# Nanobody design against the PH domain of actin filament-associated protein 1-like 2

The target is the PH domain of *Xenopus laevis* actin filament-associated protein 1-like 2.

Target sequence: ALETSNYLNVLINSQWKSRYCCIKDGQLHFYQDRNKTKNAAQPVSLIGCDIIPQPTQDHLYSFRILQNGEELATLEAKSSEDMGHWLGLLLLESG

Starting nanobody, numbered sequentially along the chain: QVQLVESGGGLVQAGGSLRLSCGASGTNSRAFFTGWYRQASGKQRELVASIISGDITDYADSVKGRFTISRDNAKNTVYLQMNSLKPEDTAVYYCKAYILAGGRVDEYWGQGTQVTVSS

Predicted complex (target, then binder):
């Protein structure tokens, strides 16, 4: 079984920040840490989104969440295994 | 039901080559991740090569430049081309894939195929 919550790097205001990310009720939630005591960003609705790998030299495991061509988030997994895990889970939620 | 089957293992002399195959059956979905792992006797299983959707590949340092992972979408098969083999590459090689089937994403493992490299 694949975990639906874990840390990812999230691109926020042109800086990468580590956030505890959770899939819940068709949304991706961002918390400051695993204790979930502070929301770190607006949740992203996953319904109808495209999940697009976008590797770069410095961020090989990065991917974008797009809705109708508009970028809702840019994320980076910690490994190829982790990226595949998240791509599968997010695409499942996007319908 | 989804099943991964490895093939292509065997006995080969050092410096030789082998090509491993990991075929997926029971699904038309492509894997979001396929990784080749190896486990030498008495050691933990380690990831040696991976391919994720969008054909992004990654390799362990110990195999870079010698091993190449690739995908044939028409056959729903992932290959590991192993060149310049060394005795330390001796191990059971397993493929693992994350596949969407039956409305969920699950992890699947193959049965393993033995690779033995003699000097």
């Amino acid at each position: 079984a694949l975990e639906t919550s874990n840390y990812l790097n999230v691109l926020i205001n042109s800086q990468w920040k580590s956030r505890y990310c959770c899939i819940k009720d068709g949304q991706l939630h961002f918390y400051q840490d695993r204790n979930k005591t502070k929301n770190a960003a607006q949740p992203v609705s996953l319904i109808g989104c495209d999940i697009i790998p976008q590797p770069t030299q410095d961020h090989l495991y990065s991917f974008r969440i797009l809705q109708n061509g508009e970028e809702l988030a840019t994320l980076e997994a910690k490994s190829s295994e982790d990226m595949g895990h998240w791509l599968g889970l997010l695409l499942l939620e996007s319908g | 039901q989804v099943q991964l089957v490895e093939s292509g293992g065997g006995l080969v002399q050092a410096g030789g080559s082998l090509r491993l195959s990991c075929g997926a059956s029971g699904t038309n979905s492509r894997a979001f991740f396929t990784g080749w792992y190896r486990q030498a006797s008495g050691k933990q299983r380690e990831l040696v090569a991976s391919i994720i959707s969008g054909d992004i590949t990654d390799y362990a340092d110990s195999v870079k430049g010698r091993f190449t992972i690739s995908r044939d979408n028409a056959k729903n098969t992932v290959y590991l081309q192993m060149n310049s083999l060394k005795p330390e590459d001796t191990a059971v090689y397993y493929c693992k894939a994350y596949i969407l089937a039956g409305g969920r994403v699950d992890e699947y493992w193959g049965q393993g195929t033995q690779v033995t490299v003699s000097s």

All structures and binding outcomes described here are computed predictions, not measurements.

## CDR2 and its CDR1 neighbor

The first mutant carries I56S. In the starting design, I56 of the binder's CDR2 rests against P55 in a target loop. The modelled interface deteriorates, and the edit is dropped. Serine only grazes P55, probably because it is too short and polar to cover the proline ring as isoleucine does.

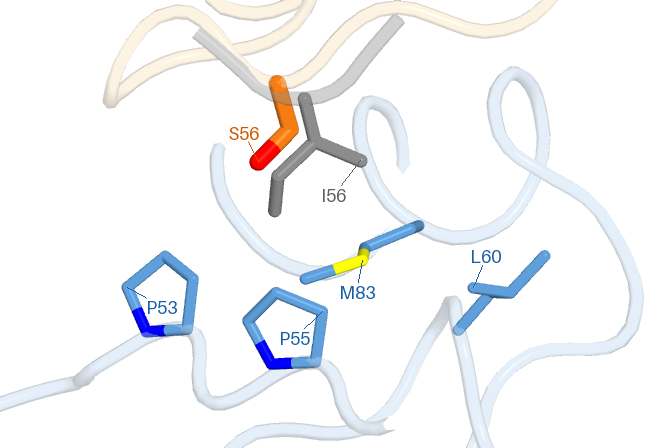
The I56S edit near target P53, P55, L60 and M83, with the old side chain in gray, the new one in orange and target residues in blue. These views use one predicted model apiece and draw its polar contacts as dashes; the text follows the consensus of the predictions, so the two can differ.

S53T changes a CDR2 serine that lightly brushes the target's P53 and L87. This mutant ranks about the same as the starting design and is not kept. Threonine makes the same faint contacts, so one extra methyl group seems too little to engage these nonpolar residues.

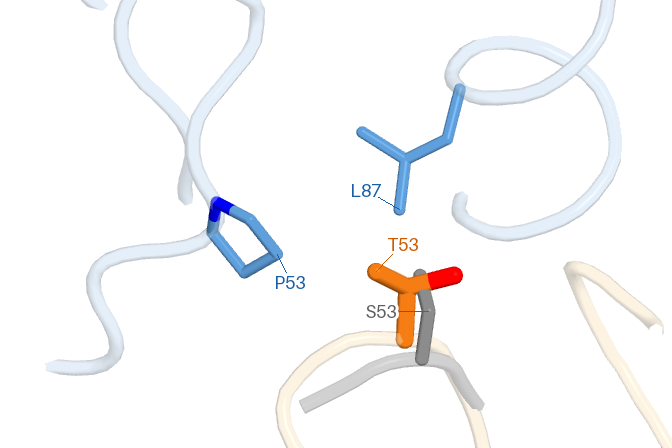
The S53T edit beside target P53 and L87.

F33D replaces a CDR1 phenylalanine that lies against S80 and E81, at the start of a target helix. The mutant is expected to be a far weaker binder and is discarded. It has no reliable modelled position on the target. Aspartate removes a broad ring and would bring a negative charge near the target's E81, and either could be costly.

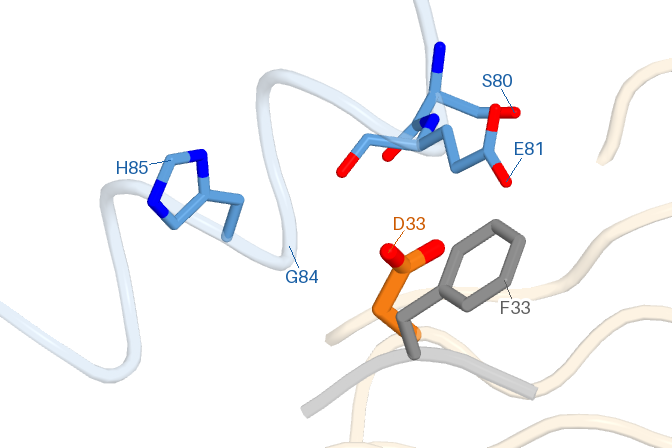
The F33D edit, overlaid on the earlier design's pose, with target S80, E81, G84 and H85.

S53R+G103Y alters two marginal binder positions: S53, near the target's P53 and L87, and G103 in CDR3, which skims the target's L92. Predicted binding is essentially unchanged, and neither edit is retained. R53 extends to the target's L91, but both new side chains make only glancing contacts. The binder's L100 settles against L92 without any net benefit. Added bulk apparently achieves little unless it fits closely.

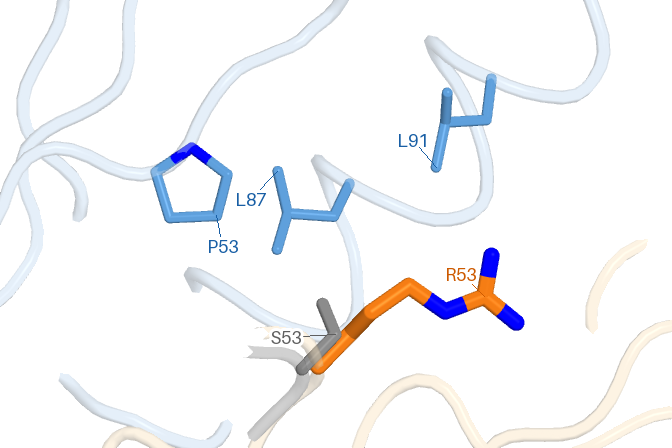
The S53R edit with target P53, L87 and L91.

F33N again replaces the binder's ring over target S80 and E81, this time with a neutral amide. The mutant ranks far worse, cannot be placed with confidence and is set aside. Since asparagine fares like aspartate, charge repulsion alone cannot explain both results. Loss of the large nonpolar ring is the likelier common cause.

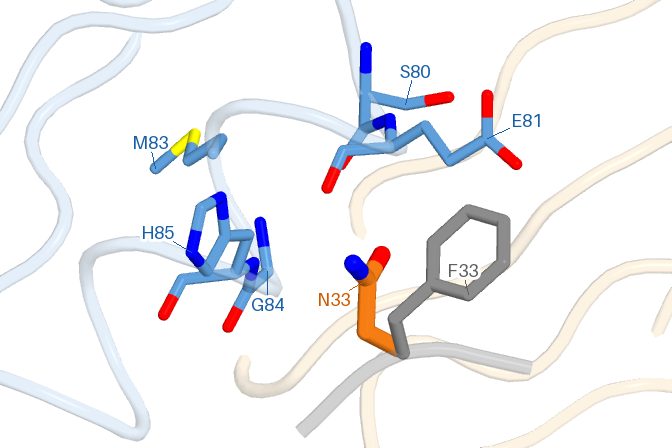
The F33N edit, superimposed on the earlier design's pose, with target S80, E81, M83, G84 and H85.

## Contacts along the target helix

F33L+S50Y+V105N edits all three binder loops. F33 covers the target's S80 and E81, S50 forms a hydrogen bond to S80, and V105 nestles against L2, G88 and L92. The result is a far poorer predicted binder, and none of the edits survives. No dependable binding arrangement emerges. Leucine lacks the flat ring, tyrosine may crowd a site that suits serine, and asparagine puts a polar group among leucines, but their effects cannot be separated.

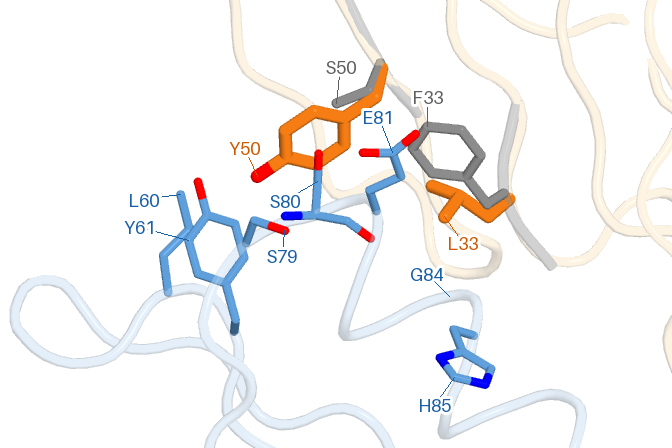
The S50Y and F33L edits, laid over the earlier design's pose, with target L60, Y61, S80, E81, G84 and H85.

Y98N+G103I lies within CDR3, where Y98 spreads across the target's L2, E81, G84 and H85, while G103 just reaches L92. This mutant is predicted to bind more weakly, so the starting sequence remains the best design so far. N98 holds no lasting contact, and I103 stays peripheral. The binder's F33 shifts from S80 to G84, while its D58 and L100 gain contact with the target's Y61 and L92, respectively. Losing the tyrosine's contacts with nothing in their place may explain the decline, though the edit is not tested alone.

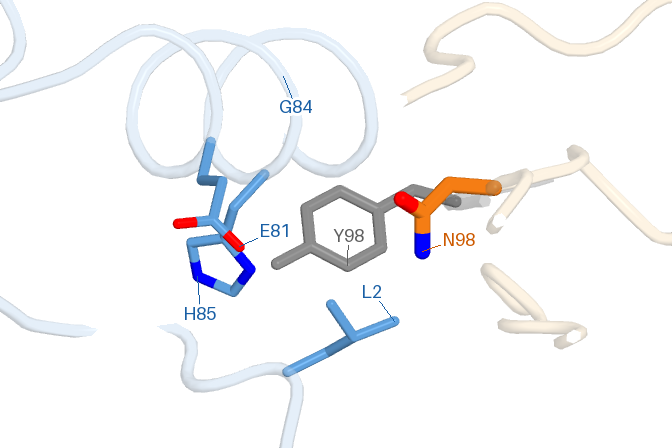
The Y98N edit with target L2, E81, G84 and H85.

D58L+K96L+R104M exchanges three charged binder residues for nonpolar ones. D58 accepts a hydrogen bond from the target's Y61, K96 forms a salt bridge with E81, and R104 is in slight contact with L92. The modelled interface deteriorates sharply, and the mutant is rejected. Its placement on the target is uncertain. Leucine can make neither polar interaction, which suggests that at least one of them matters.

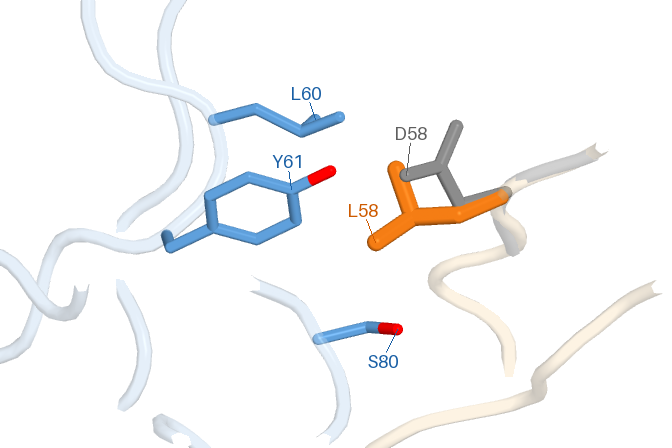
The D58L edit, overlaid on the earlier design's pose, with target L60, Y61 and S80.

S53F+L100I changes binder S53, at the fringe of the target's P53 and L87, and binder L100, at the fringe of L92. The mutant ranks better and becomes the best design so far, with both edits carried forward. F53 sits against the target's P53, L87 and L91, and I100 meets G88. The binder's F33, I56 and D58 add contacts with the target's G84, P53 and Y61, respectively, while I52 leaves S80 and Y98 leaves L2. A phenyl ring plausibly covers a nonpolar patch that serine, threonine and arginine only skim, although L100I may contribute too.

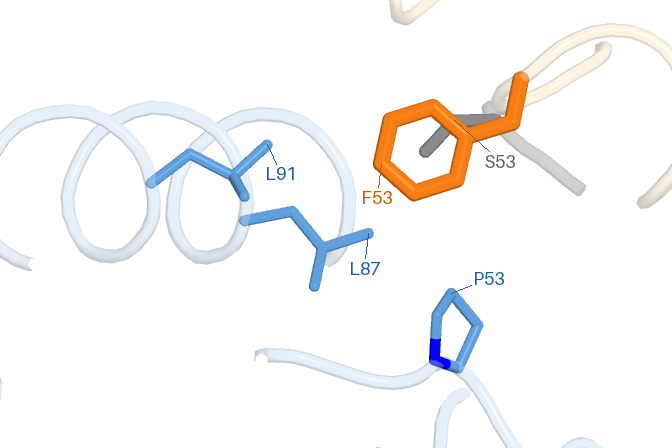
The S53F edit with target P53, L87 and L91.

F33L+Y98W+G103D is built on this new design. Binder F33 now touches the target's S80, E81 and G84, Y98 touches E81, G84 and H85, and G103 remains at the edge of L92. The mutant is predicted to bind far more weakly, and its edits are abandoned. With no trustworthy model of the complex, the cause is open. Removing F33 is a suspect given the earlier single edits, but tryptophan could also crowd the helix.

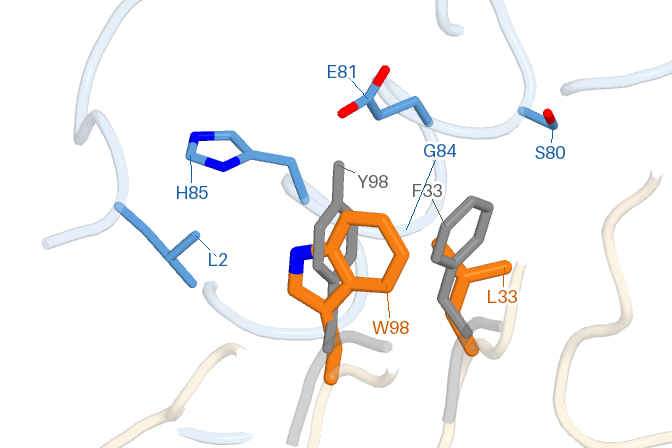
The F33L and Y98W edits with target L2, S80, E81, G84 and H85.

I52V+Y98T+E107D shortens three binder side chains. I52 leans on the target's M83, Y98 lies across E81, G84 and H85, and E107 has no persistent partner on the target. The modelled interface improves, and all three edits pass into the best design so far. V52 touches both S80 and M83, while T98 keeps only H85. D107 lies against H85 and forms a hydrogen bond to it, despite coming close to the like-charged E81. Elsewhere, binder F32 engages L87 and I56 reaches L60 and M83, while F33 loses G84 and F53 loses the target's P53 and L87.

The smaller residue at binder position 98 may give D107 access to H85. No single edit can be credited, but the tyrosine is evidently dispensable in this combination.

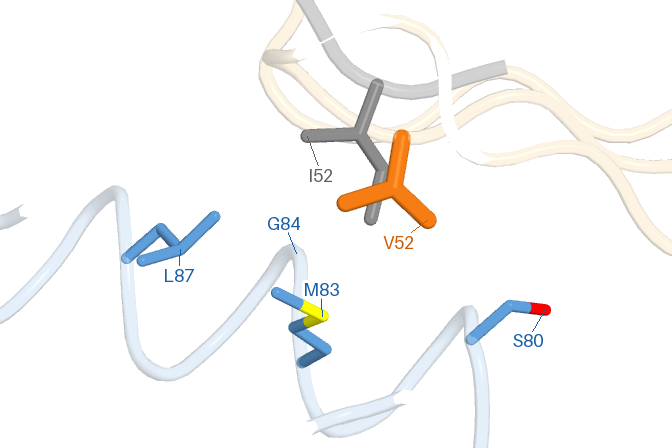
The I52V edit with target S80, M83, G84 and L87.

## The CDR3 rim

R104E reverses the charge of a binder residue that only brushes the target's L92. The mutant ranks level with the best design so far and is not adopted. E104 makes faint contact with the target's A1 and L92. Neither charge has a close partner there, which probably explains the indifference.

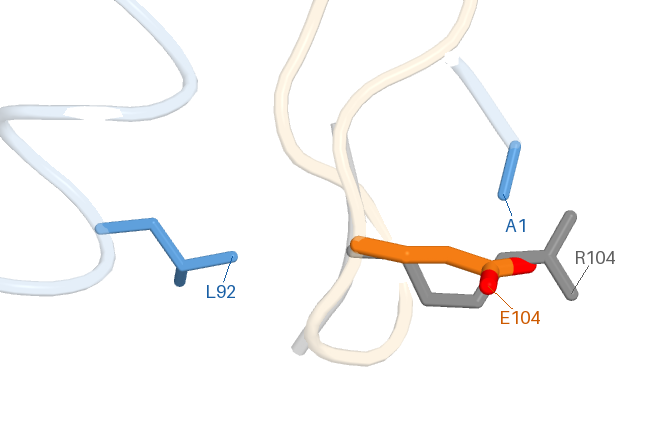
The R104E edit near target A1 and L92.

G103Y+D106T changes two more residues on the binder's rim: G103 grazes the target's L92, and D106 grazes A1. This is a much poorer predicted binder, and both edits are dropped. Y103 still only skims L92, and T106 has no stable contact. Such small differences do not explain so large a decline. G103Y was tolerated alongside S53R, which casts suspicion on D106T, but the rest of the binder has changed since then.

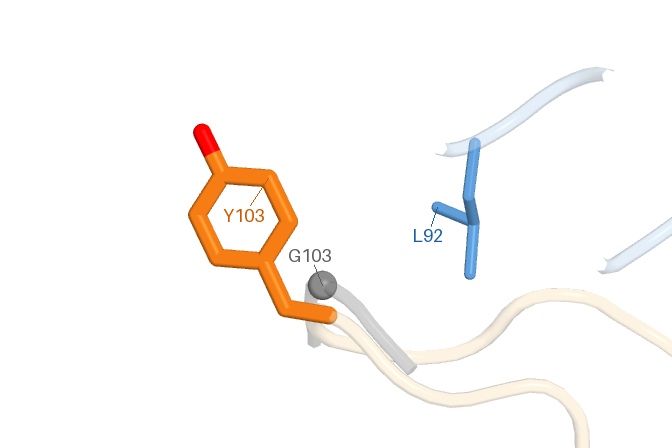
The G103Y edit beside target L92.

## Where CDR1 and CDR2 meet the helix

F32V shrinks a CDR1 residue whose ring covers the target's G84, L87, G88 and L91. The mutant is expected to be a stronger binder and takes over as the best design so far. V32 touches only the two glycines, while the binder's F53 now lies firmly against the target's P53, L87 and L91. Binder I56 loses M83, and D107 is no longer close to E81. The two phenylalanines may have been competing for the same leucines, so that valine covers the flat glycine surface and leaves room for F53.

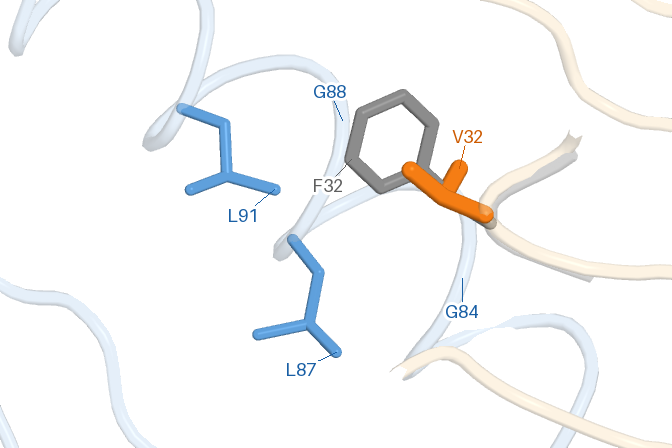
The F32V edit with target G84, L87, G88 and L91.

V32H+S50V+D106F replaces the binder's valine over target G84 and G88, its serine bonded to S80 and its aspartate near A1. The mutant ranks far worse and is not pursued. The prediction settles on no convincing complex. Histidine may restore crowding and add polarity over the glycines, and valine cannot make the serine's side-chain hydrogen bond, but any of the three edits could be responsible.

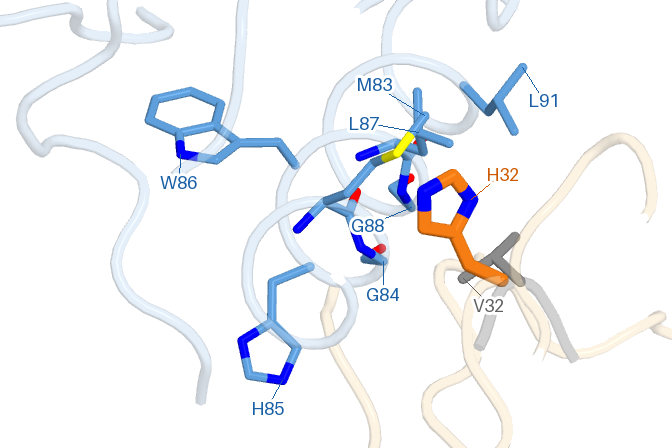
The V32H edit, superimposed on the earlier design's pose, with target M83, G84, H85, L87, G88 and L91.

V52Y enlarges the CDR2 residue that sits against the target's S80 and M83. The mutant is predicted to bind more weakly, so valine stays. Y52 touches the same two residues, and binder F33 regains G84, but I56 and D58 both lose the target's L60. The ring probably pushes CDR2 away from that loop, a problem the smaller valine avoids.

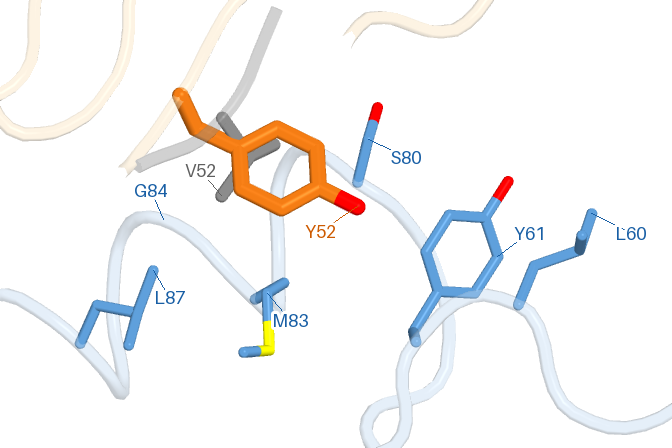
The V52Y edit with target L60, Y61, S80, M83, G84 and L87.

## What the target asks of a binder

The best design overall carries F32V+I52V+S53F+Y98T+L100I+E107D. It ranks far better than the starting design, and its interface is predicted with confidence.

Final sequence: QVQLVESGGGLVQAGGSLRLSCGASGTNSRAVFTGWYRQASGKQRELVASIVFGDITDYADSVKGRFTISRDNAKNTVYLQMNSLKPEDTAVYYCKATIIAGGRVDDYWGQGTQVTVSS

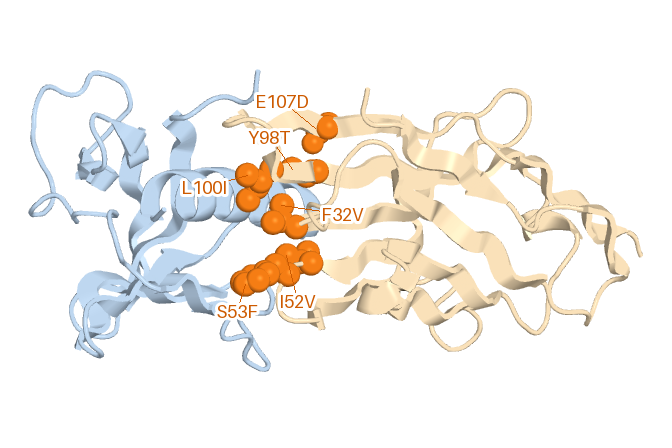
The final complex, with the target in pale blue, the binder in pale orange and the side chains that differ from the start as orange spheres.

The predictions favor a binder that covers the target helix from S80 to L92. At the polar start of this helix, they favor keeping binder F33 over S80 and E81, with hydrogen bonds from S50 to S80 and from Y37 to E81, and a salt bridge from K96 to E81. Binder T98 and D107 meet H85. Of these positions, only 33 is tested by single edits, and the evidence for the others comes from combinations or contacts alone.

Around the target's glycines and leucines, the models favor nonpolar side chains of complementary sizes. Compact binder residues V32, I100 and V105 cover G84, G88 and the surrounding leucines, leaving the F53 ring to span the target's P53, L87 and L91. A small V52 fits against S80 and M83. Beside the helix, a hydrophobic I56 covers the target's P53, P55 and L60, while D58 bonds to Y61.

The predictions argue against small polar residues at binder positions 33 and 56, and against large rings at 52 or, with F53 present, at 32. They also discourage removing the polar partners of S80, E81 and Y61. Charge at binder position 104 appears to matter little, but a light contact does not guarantee that a residue is safe to change, as G103Y+D106T shows.